Engineer: The binder covers an arginine-rich surface of the ribonuclease P protein component from Actinomycetaceae, spanning helices, a loop and an exposed strand.

Target: MLPADHRMRRSVEFVQAMRGARGRTKRLVVSIYTPSTQDVISAGSSADLHPVKVGFVVPKSVGNSVLRHRLSRQLRHILRDRLPQFTAGELVAVRALPAARGVTSQELAADVDEGIRRARNKAERASSSTCGRQQPGALTTNAESGAQRTDEVGVVAEGQGGQP

Starting minibinder: SLEEMIELVAALALDELKEFFEENKDKIKSREEFRVKLLKFFKKNGYFEVGFYNMDDDEPSYYVPFNDEKIIELVVDVFYKYYKENQ

This is the structural model for those sequences.
């Protein structure tokens, strides 16, 4: 059988991926678009979605043509080993930053893993936020959203404000 | 097409463009002033030339070169319109 096609070739795929959840590191930015529940329903099942597609974005600020091609090859090998982490229908773009120039594949791989983790965390927070309503100033257990609007309170201290 | 290239760069540079527009909020009085600042921003970030690669091929799947003066002026016009709409 032919192997699954993971090539990101169309400009609309790059745009969609780059508008996904972003995980920025020192050397690169990972962007992940994940299909919505409606997209999965429209396809009939997740098995009917395209395999994950991965693309790499290398601006001239990273280096000359030789360096950019070398960097794209390094990133391809790193991402090929990580394809099982992604699911059908996802679009992944990895953008190189100038600090990626000339570093080892081990260093790049560590940044890719951190970028994926950060992108996934951001997507999870966005999903929780949508579920709850607007960004809460308040009441979450997630340290990064901070205290809710009235927390140091004991809140409700007189403030009580109380409105959640 | 040029619209596709502009959309690619806008998506790529989303965070950096937001920062650029905020840094220049209410400070730019003409298209020519905007052009100078925008082109400097593009040069710093390497947006005049961007390779878009896939998982298998050594050659880029898509390539954005803003290296023609007529194309550059159209790009400036599009981003200046966005800038003015966000003031």
């Amino acid at each position: 059988m032919l192997p699954a096609d993971h090539r990101m070739r169309r400009s609309v795929e790059f745009v969609q991926a780059m508008r996904g959840a972003r995980g920025r590191t020192k050397r690169l930015v990972v962007s992940i678009y994940t299909p919505s529940t409606q997209d999965v329903i429209s396809a009939g099942s997740s098995a009917d979605l395209h395999p994950v597609k991965v693309g790499f974005v290398v601006p001239k600020s990273v280096g000359n043509s030789v360096l950019r091609h070398r960097l794209s090859r390094q990133l391809r090998h790193i991402l090929r080993d990580r394809l099982p982490q992604f699911t059908a229908g996802e679009l992944v773009a990895v953008r190189a930053l100038p600090a990626a120039r000339g570093v080892t594949s081990q260093e790049l791989a560590a940044d890719v893993d951190e970028g994926i983790r950060r992108a996934r965390n951001k997507a999870e927070r966005a999903s929780s936020s949508t579920c709850g309503r607007q960004q809460p100033g308040a009441l979450t257990t997630n340290a990064e959203s901070g205290a809710q609007r009235t927390d140091e309170v004991g809140v409700v201290a007189e403030g009580q404000g109380g409105q959640p | 097409s040029l619209e596709e290239m502009i959309e690619l760069v806008a998506a790529l540079a989303l965070d950096e463009l937001k920062e650029f527009f905020e840094e220049n909020k209410d400070k730019i009085k003409s298209r020519e002033e905007f052009r100078v600042k925008l082109l400097k921003f593009f040069k710093k970030n390497g947006y005049f030339e961007v390779g878009f690669y896939n998982m298998d091929d050594d050659e880029p799947s898509y390539y954005v070169p803003f290296n023609d003066e007529k194309i550059i002026e159209l790009v400036v016009d599009v981003f200046y319109k966005y800038y003015k709409e966000n003031q």

Analyst: All structures and binding effects here are computed, not measured.

Engineer: The first candidate is L8Y+M55T+S61E. Binder Leu8 touches target Phe14, Met55 nestles among target Phe56, Leu79 and Leu83, and Ser61 hydrogen-bonds to target Met8. Is predicted binding better or worse?

Analyst: Much worse, with no reliable placement of the binder. Disrupted hydrophobic packing is plausible, but no single mutation can be blamed.

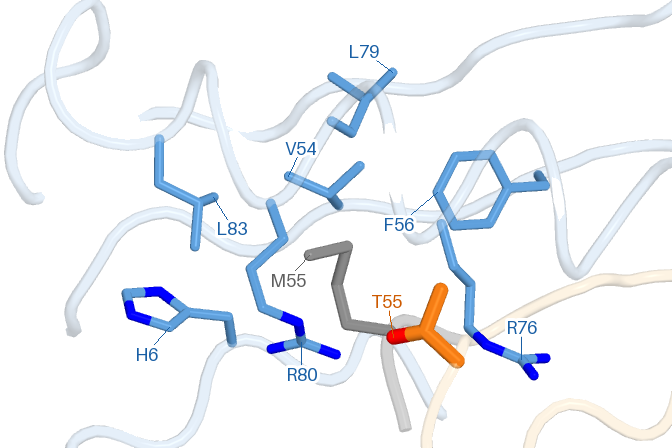
M55T overlaid on the earlier pose near target Phe56, Leu79 and Leu83, with old side chains gray, new orange and target residues blue. Each close-up shows one of several predicted models, with close polar atoms joined by dashes; the discussion ignores those that don't recur across predictions.

Engineer: Categorise the predicted effect of F52M+M55E. Binder Phe52 rests on target Phe14 and Val57, and Met55 fills its pocket.

Analyst: Strongly affinity-reducing. Met52 keeps both partners, but Glu55 leaves the pocket for target Arg7 and Arg76, probably because a charge suits those greasy walls poorly.

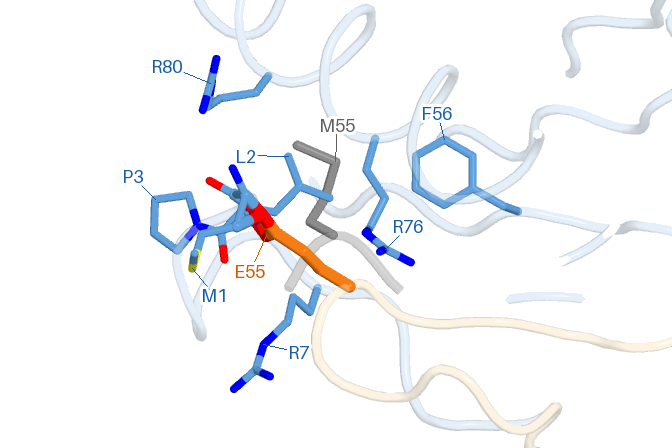
M55E with target Arg7, Phe56, Arg76 and Arg80.

Engineer: What is expected of L12T+Y53E? Binder Leu12 touches target Met18, Val57 and Arg95. Tyr53 pairs backbones with target Phe56 and lies against Val58, His69 and Ser72.

Analyst: Binding should diminish sharply, and no dependable pose emerges. Losing the tyrosine's broad ring may matter, though it isn't isolated.

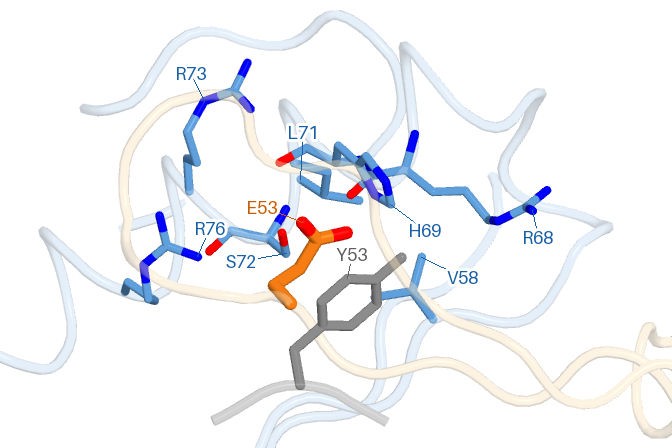
Y53E overlaid on the earlier pose near target Val58, His69 and Ser72.

Engineer: Does L8Q+V50A bind better or worse in the model? Binder Leu8 sits against target Ser11, Phe14 and Val15, and Val50 against target Pro59.

Analyst: Far worse. The binder shifts, and although Ala50 still meets Pro59, Gln8 only grazes the target. A polar amide likely suits that hydrophobic patch poorly.

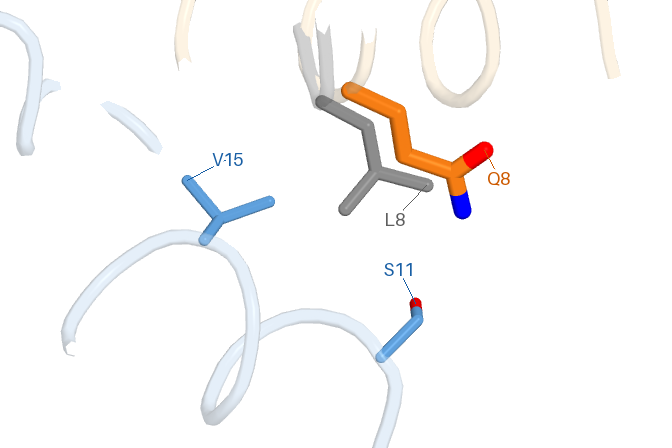
L8Q near target Ser11 and Val15, with the old binder overlaid on the new pose.

Engineer: How would you class V50W+Y53I+D56E? Binder Val50 touches target Pro59, Tyr53 lies along the target strand, and Asp56 forms salt bridges with target Arg7 and Arg80.

Analyst: As strongly affinity-reducing in the prediction. The pose is too uncertain for contacts to explain it.

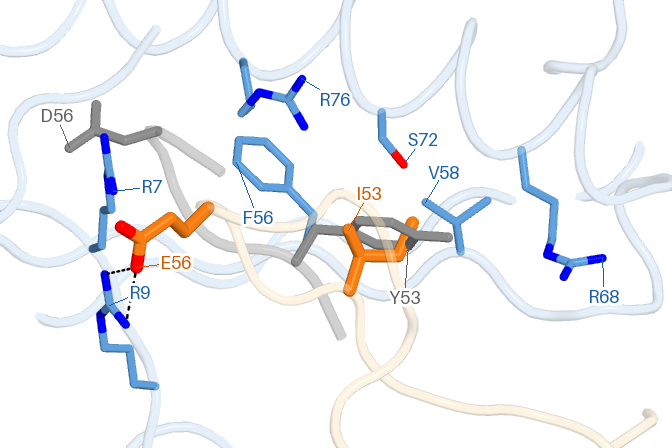
Y53I and D56E near target Arg7, Phe56, Val58 and Ser72.

Engineer: What should E49D+N54G+S61V do? Binder Glu49 bridges to target Lys60 and Arg68, Asn54 touches target Arg7 and Met8, and Ser61 bonds to Met8's backbone.

Analyst: It is expected to diminish binding greatly. Asp49 keeps Lys60 but loses Arg68, Val61 gives up the hydrogen bond, and Gly54 makes only glancing contact. Glycine may also loosen the binder's strand.

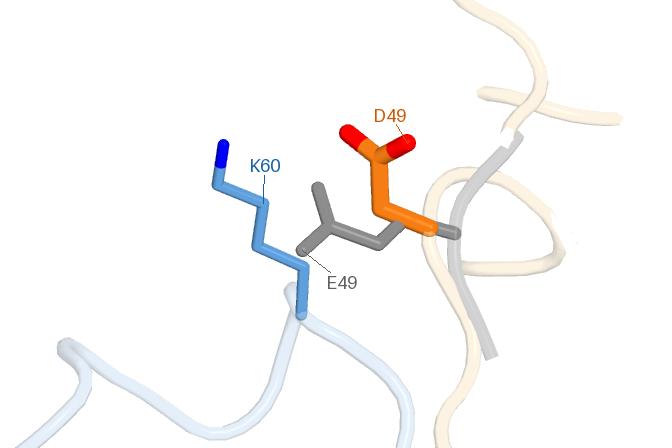
E49D beside target Lys60, with the old binder overlaid on the new pose.

Engineer: Is D58E+Y62H predicted better or worse than the running best, still the starting design? Binder Asp58 pairs with target Arg76, and Tyr62 touches target Ser11.

Analyst: Better, so both carry forward. Glu58 merely brushes Arg76, while His62 hydrogen-bonds to the backbone of target Arg9 and Ser11 and contacts Arg10 and Phe14. Its compact polar ring may fit this corner more closely.

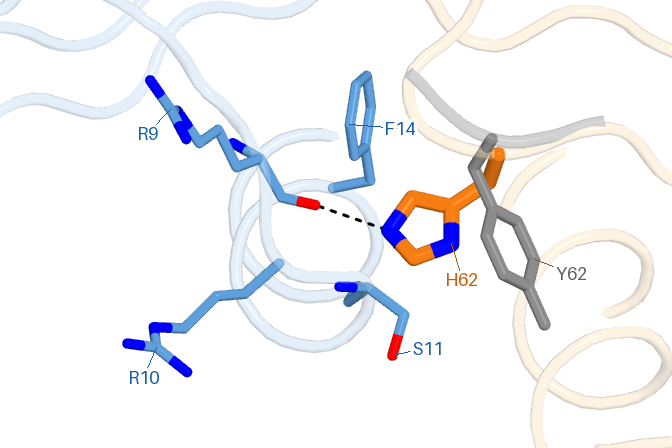
Y62H among target Arg9, Arg10, Ser11 and Phe14, with the old binder overlaid on the new pose.

Engineer: Categorise E49D+F52M. Binder Glu49 bridges to target Lys60 and Arg68, and Phe52 now touches target Phe14, Met18 and Val57.

Analyst: Computed to be strongly affinity-reducing. Asp49 loses both salt bridges, and Met52 retains only Phe14. Both candidates with Met52 fare badly, hinting that the ring matters, though neither isolates it.

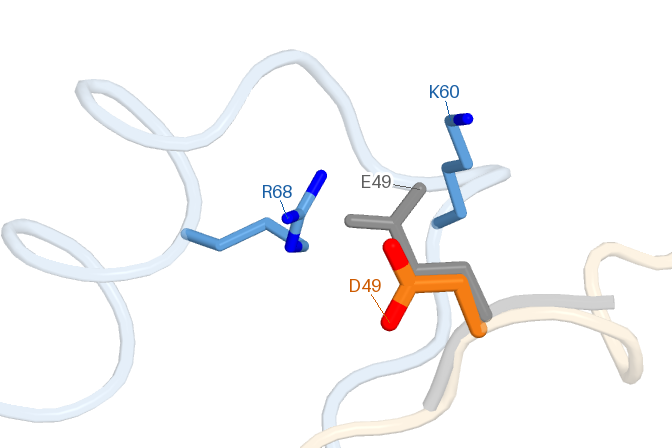
E49D with target Lys60 and Arg68.

Engineer: What is the expected effect of Y53V+N54F? Binder Tyr53 covers target Phe56, Val58 and Ser72, and Asn54 touches target Arg7 and Met8.

Analyst: Much weaker binding, with no trustworthy pose. Glutamate, isoleucine and valine at binder position 53 all accompany this result, suggesting the tyrosine is an anchor.

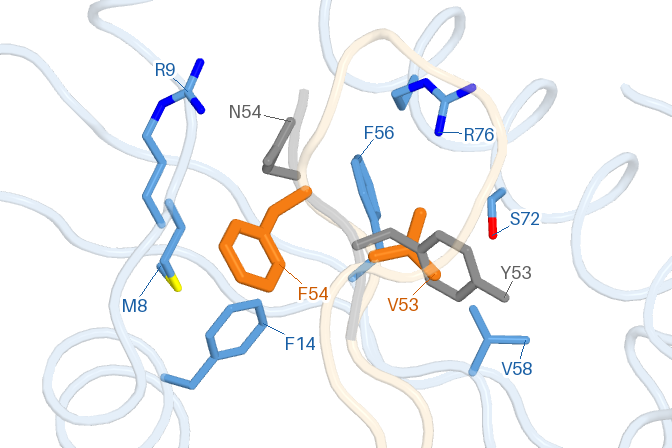
Y53V and N54F near target Met8, Phe14, Phe56 and Val58.

Engineer: Better or worse with D15Q+M55Y+E58G? Binder Asp15 pairs with target Arg22, Met55 occupies its pocket, and Glu58 skims target His69 and Arg76.

Analyst: Predicted far worse. Gln15 trades its salt bridge for hydrogen bonds, Gly58 has no lasting contact, and Tyr55 lies outside the pocket against Arg76. The pocket seems to prefer a flexible, nonpolar chain.

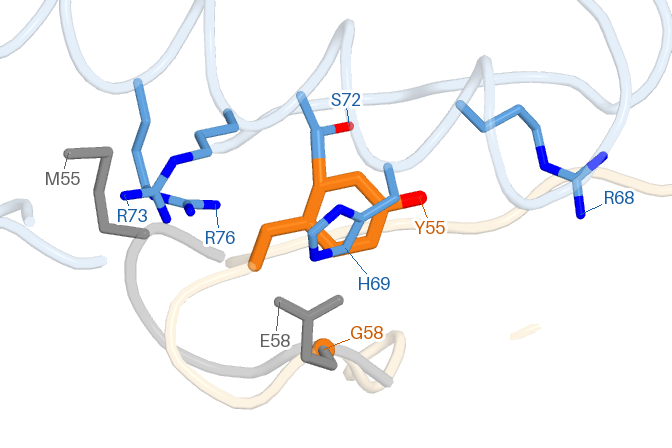
M55Y and E58G near target His69 and Arg76, with the old binder overlaid on the new pose.

Engineer: Which category fits L12A+G51L? Binder Leu12 touches target Met18, Val57 and Arg95, while Gly51 pairs backbones with target Val58.

Analyst: Affinity-enhancing, by prediction, and both join the running best. Ala12 keeps Met18 and a backbone bond to Arg95. Leu51 preserves the strand pairing and leans on target Lys60 and Arg68, whose long side chains may offer it a nonpolar surface.

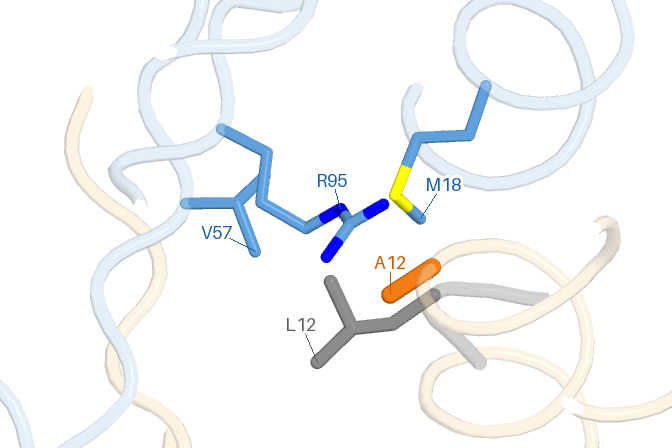
L12A with target Met18, Val57 and Arg95.

Engineer: What do you expect from E49A+V50A? Binder Glu49 holds target Lys60 by backbone and charge, and Val50 touches target Pro59.

Analyst: A large loss of predicted binding. The pose moves, and Ala49 loses both links to Lys60, though it still touches it. Ala50 stays on Pro59. The trimmed side chains may no longer steady this end of the strand.

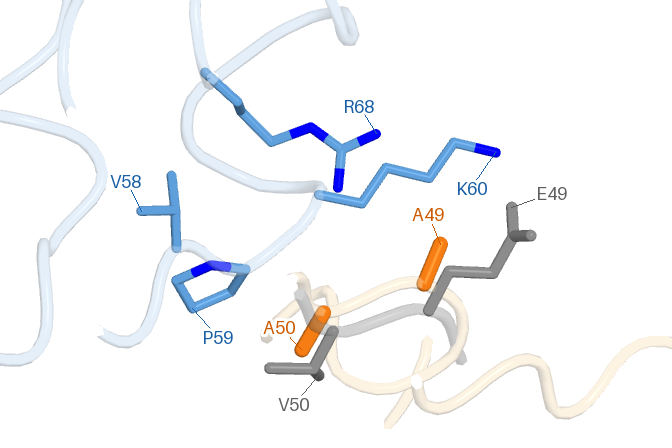
E49A and V50A near target Pro59, Lys60 and Arg68, with the old binder overlaid on the new pose.

Engineer: Does L14A+L51I model better or worse than the running best? Binder Leu14 hardly reaches target Arg22, and Leu51 rests on target Lys60 and Arg68.

Analyst: Worse. Ala14 remains marginal, while Ile51 keeps the strand pairing and Arg68 but loses Lys60. Branching nearer the backbone may shorten its reach.

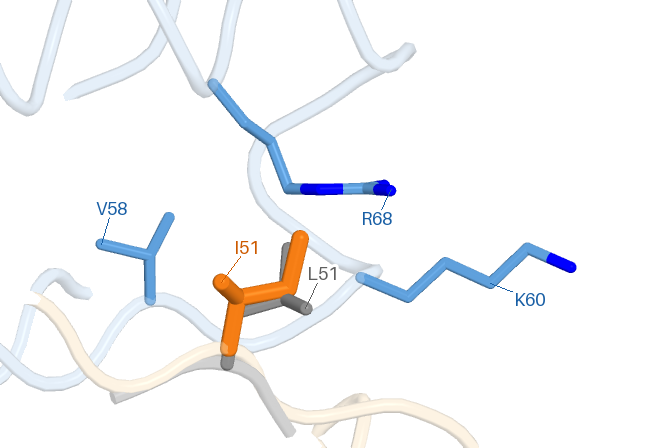
L51I with target Val58, Lys60 and Arg68.

Engineer: Categorise E49D+S61V+Y82N. Binder Glu49 pairs with target Lys60, Ser61 now only skims target Met8 and Phe14, and Tyr82 has no persistent target contact.

Analyst: Predicted affinity-enhancing, and all are kept. Asp49 retains its backbone bond to Lys60 and moves its salt bridge to target Arg68. Val61 settles against Phe14, and Asn82 stays off the interface. E49D and S61V appeared earlier in a poor candidate, so their value may depend on neighbours such as binder Leu51 and Asn54.

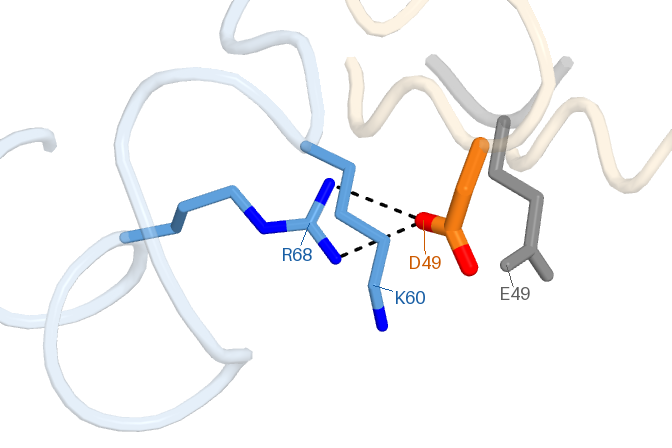
E49D with target Lys60 and Arg68.

Engineer: What is expected of A12F+H62W? Binder Ala12 touches target Met18, and His62 bonds to the backbone of target Arg9 and Ser11.

Analyst: It should diminish binding. Phe12 adds packing on target Val57 and Arg95, but Trp62 loses the Ser11 bond, and binder Asp15 no longer rests on target Arg22. The added bulk may disturb the fit.

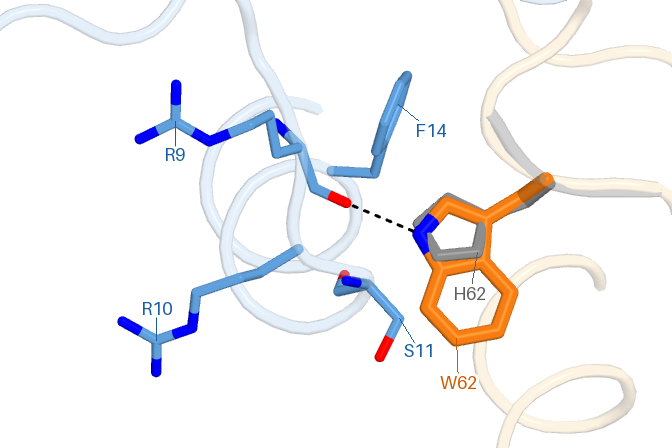
H62W among target Arg9, Arg10, Ser11 and Phe14.

Engineer: Which design is best overall?

Analyst: The one carrying L12A+E49D+G51L+D58E+S61V+Y62H+Y82N. It is predicted to bind far better than the start, with a confidently modelled interface.

Final sequence: SLEEMIELVAAAALDELKEFFEENKDKIKSREEFRVKLLKFFKKNGYFDVLFYNMDDEEPVHYVPFNDEKIIELVVDVFYKNYKENQ

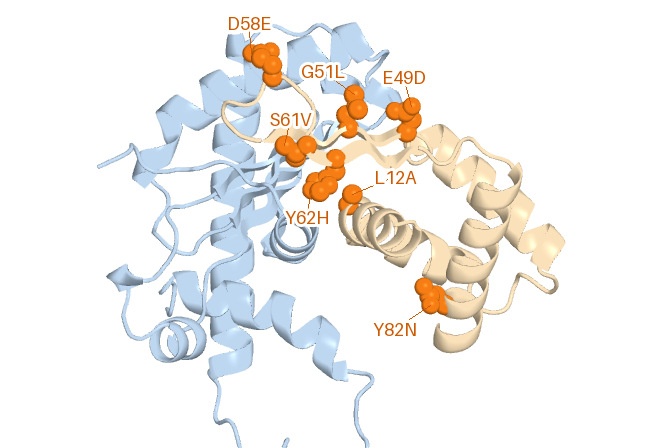
The final complex, with the target pale blue, the binder pale orange and changed side chains as orange spheres.

Engineer: What does this target want from a binder?

Analyst: The predictions favor a strand paired with target Phe56, Val58 and Lys60, carrying Leu51 and the aromatic Phe52 and Tyr53, followed by Met55 in the hydrophobic pocket. Binder Leu8 and Val61 give target Phe14 nonpolar partners, His62 bonds to the nearby backbone, and a small residue suffices at binder position 12. Acidic binder residues at 15, 16, 49 and 56 to 58 meet the surrounding arginines.

They disfavor replacing binder Tyr53 or Met55, polar residues at 8, alanines at 49 and 50, and bulky rings at 12 and 62 together. Every mutation came with others, so each individual preference remains an inference.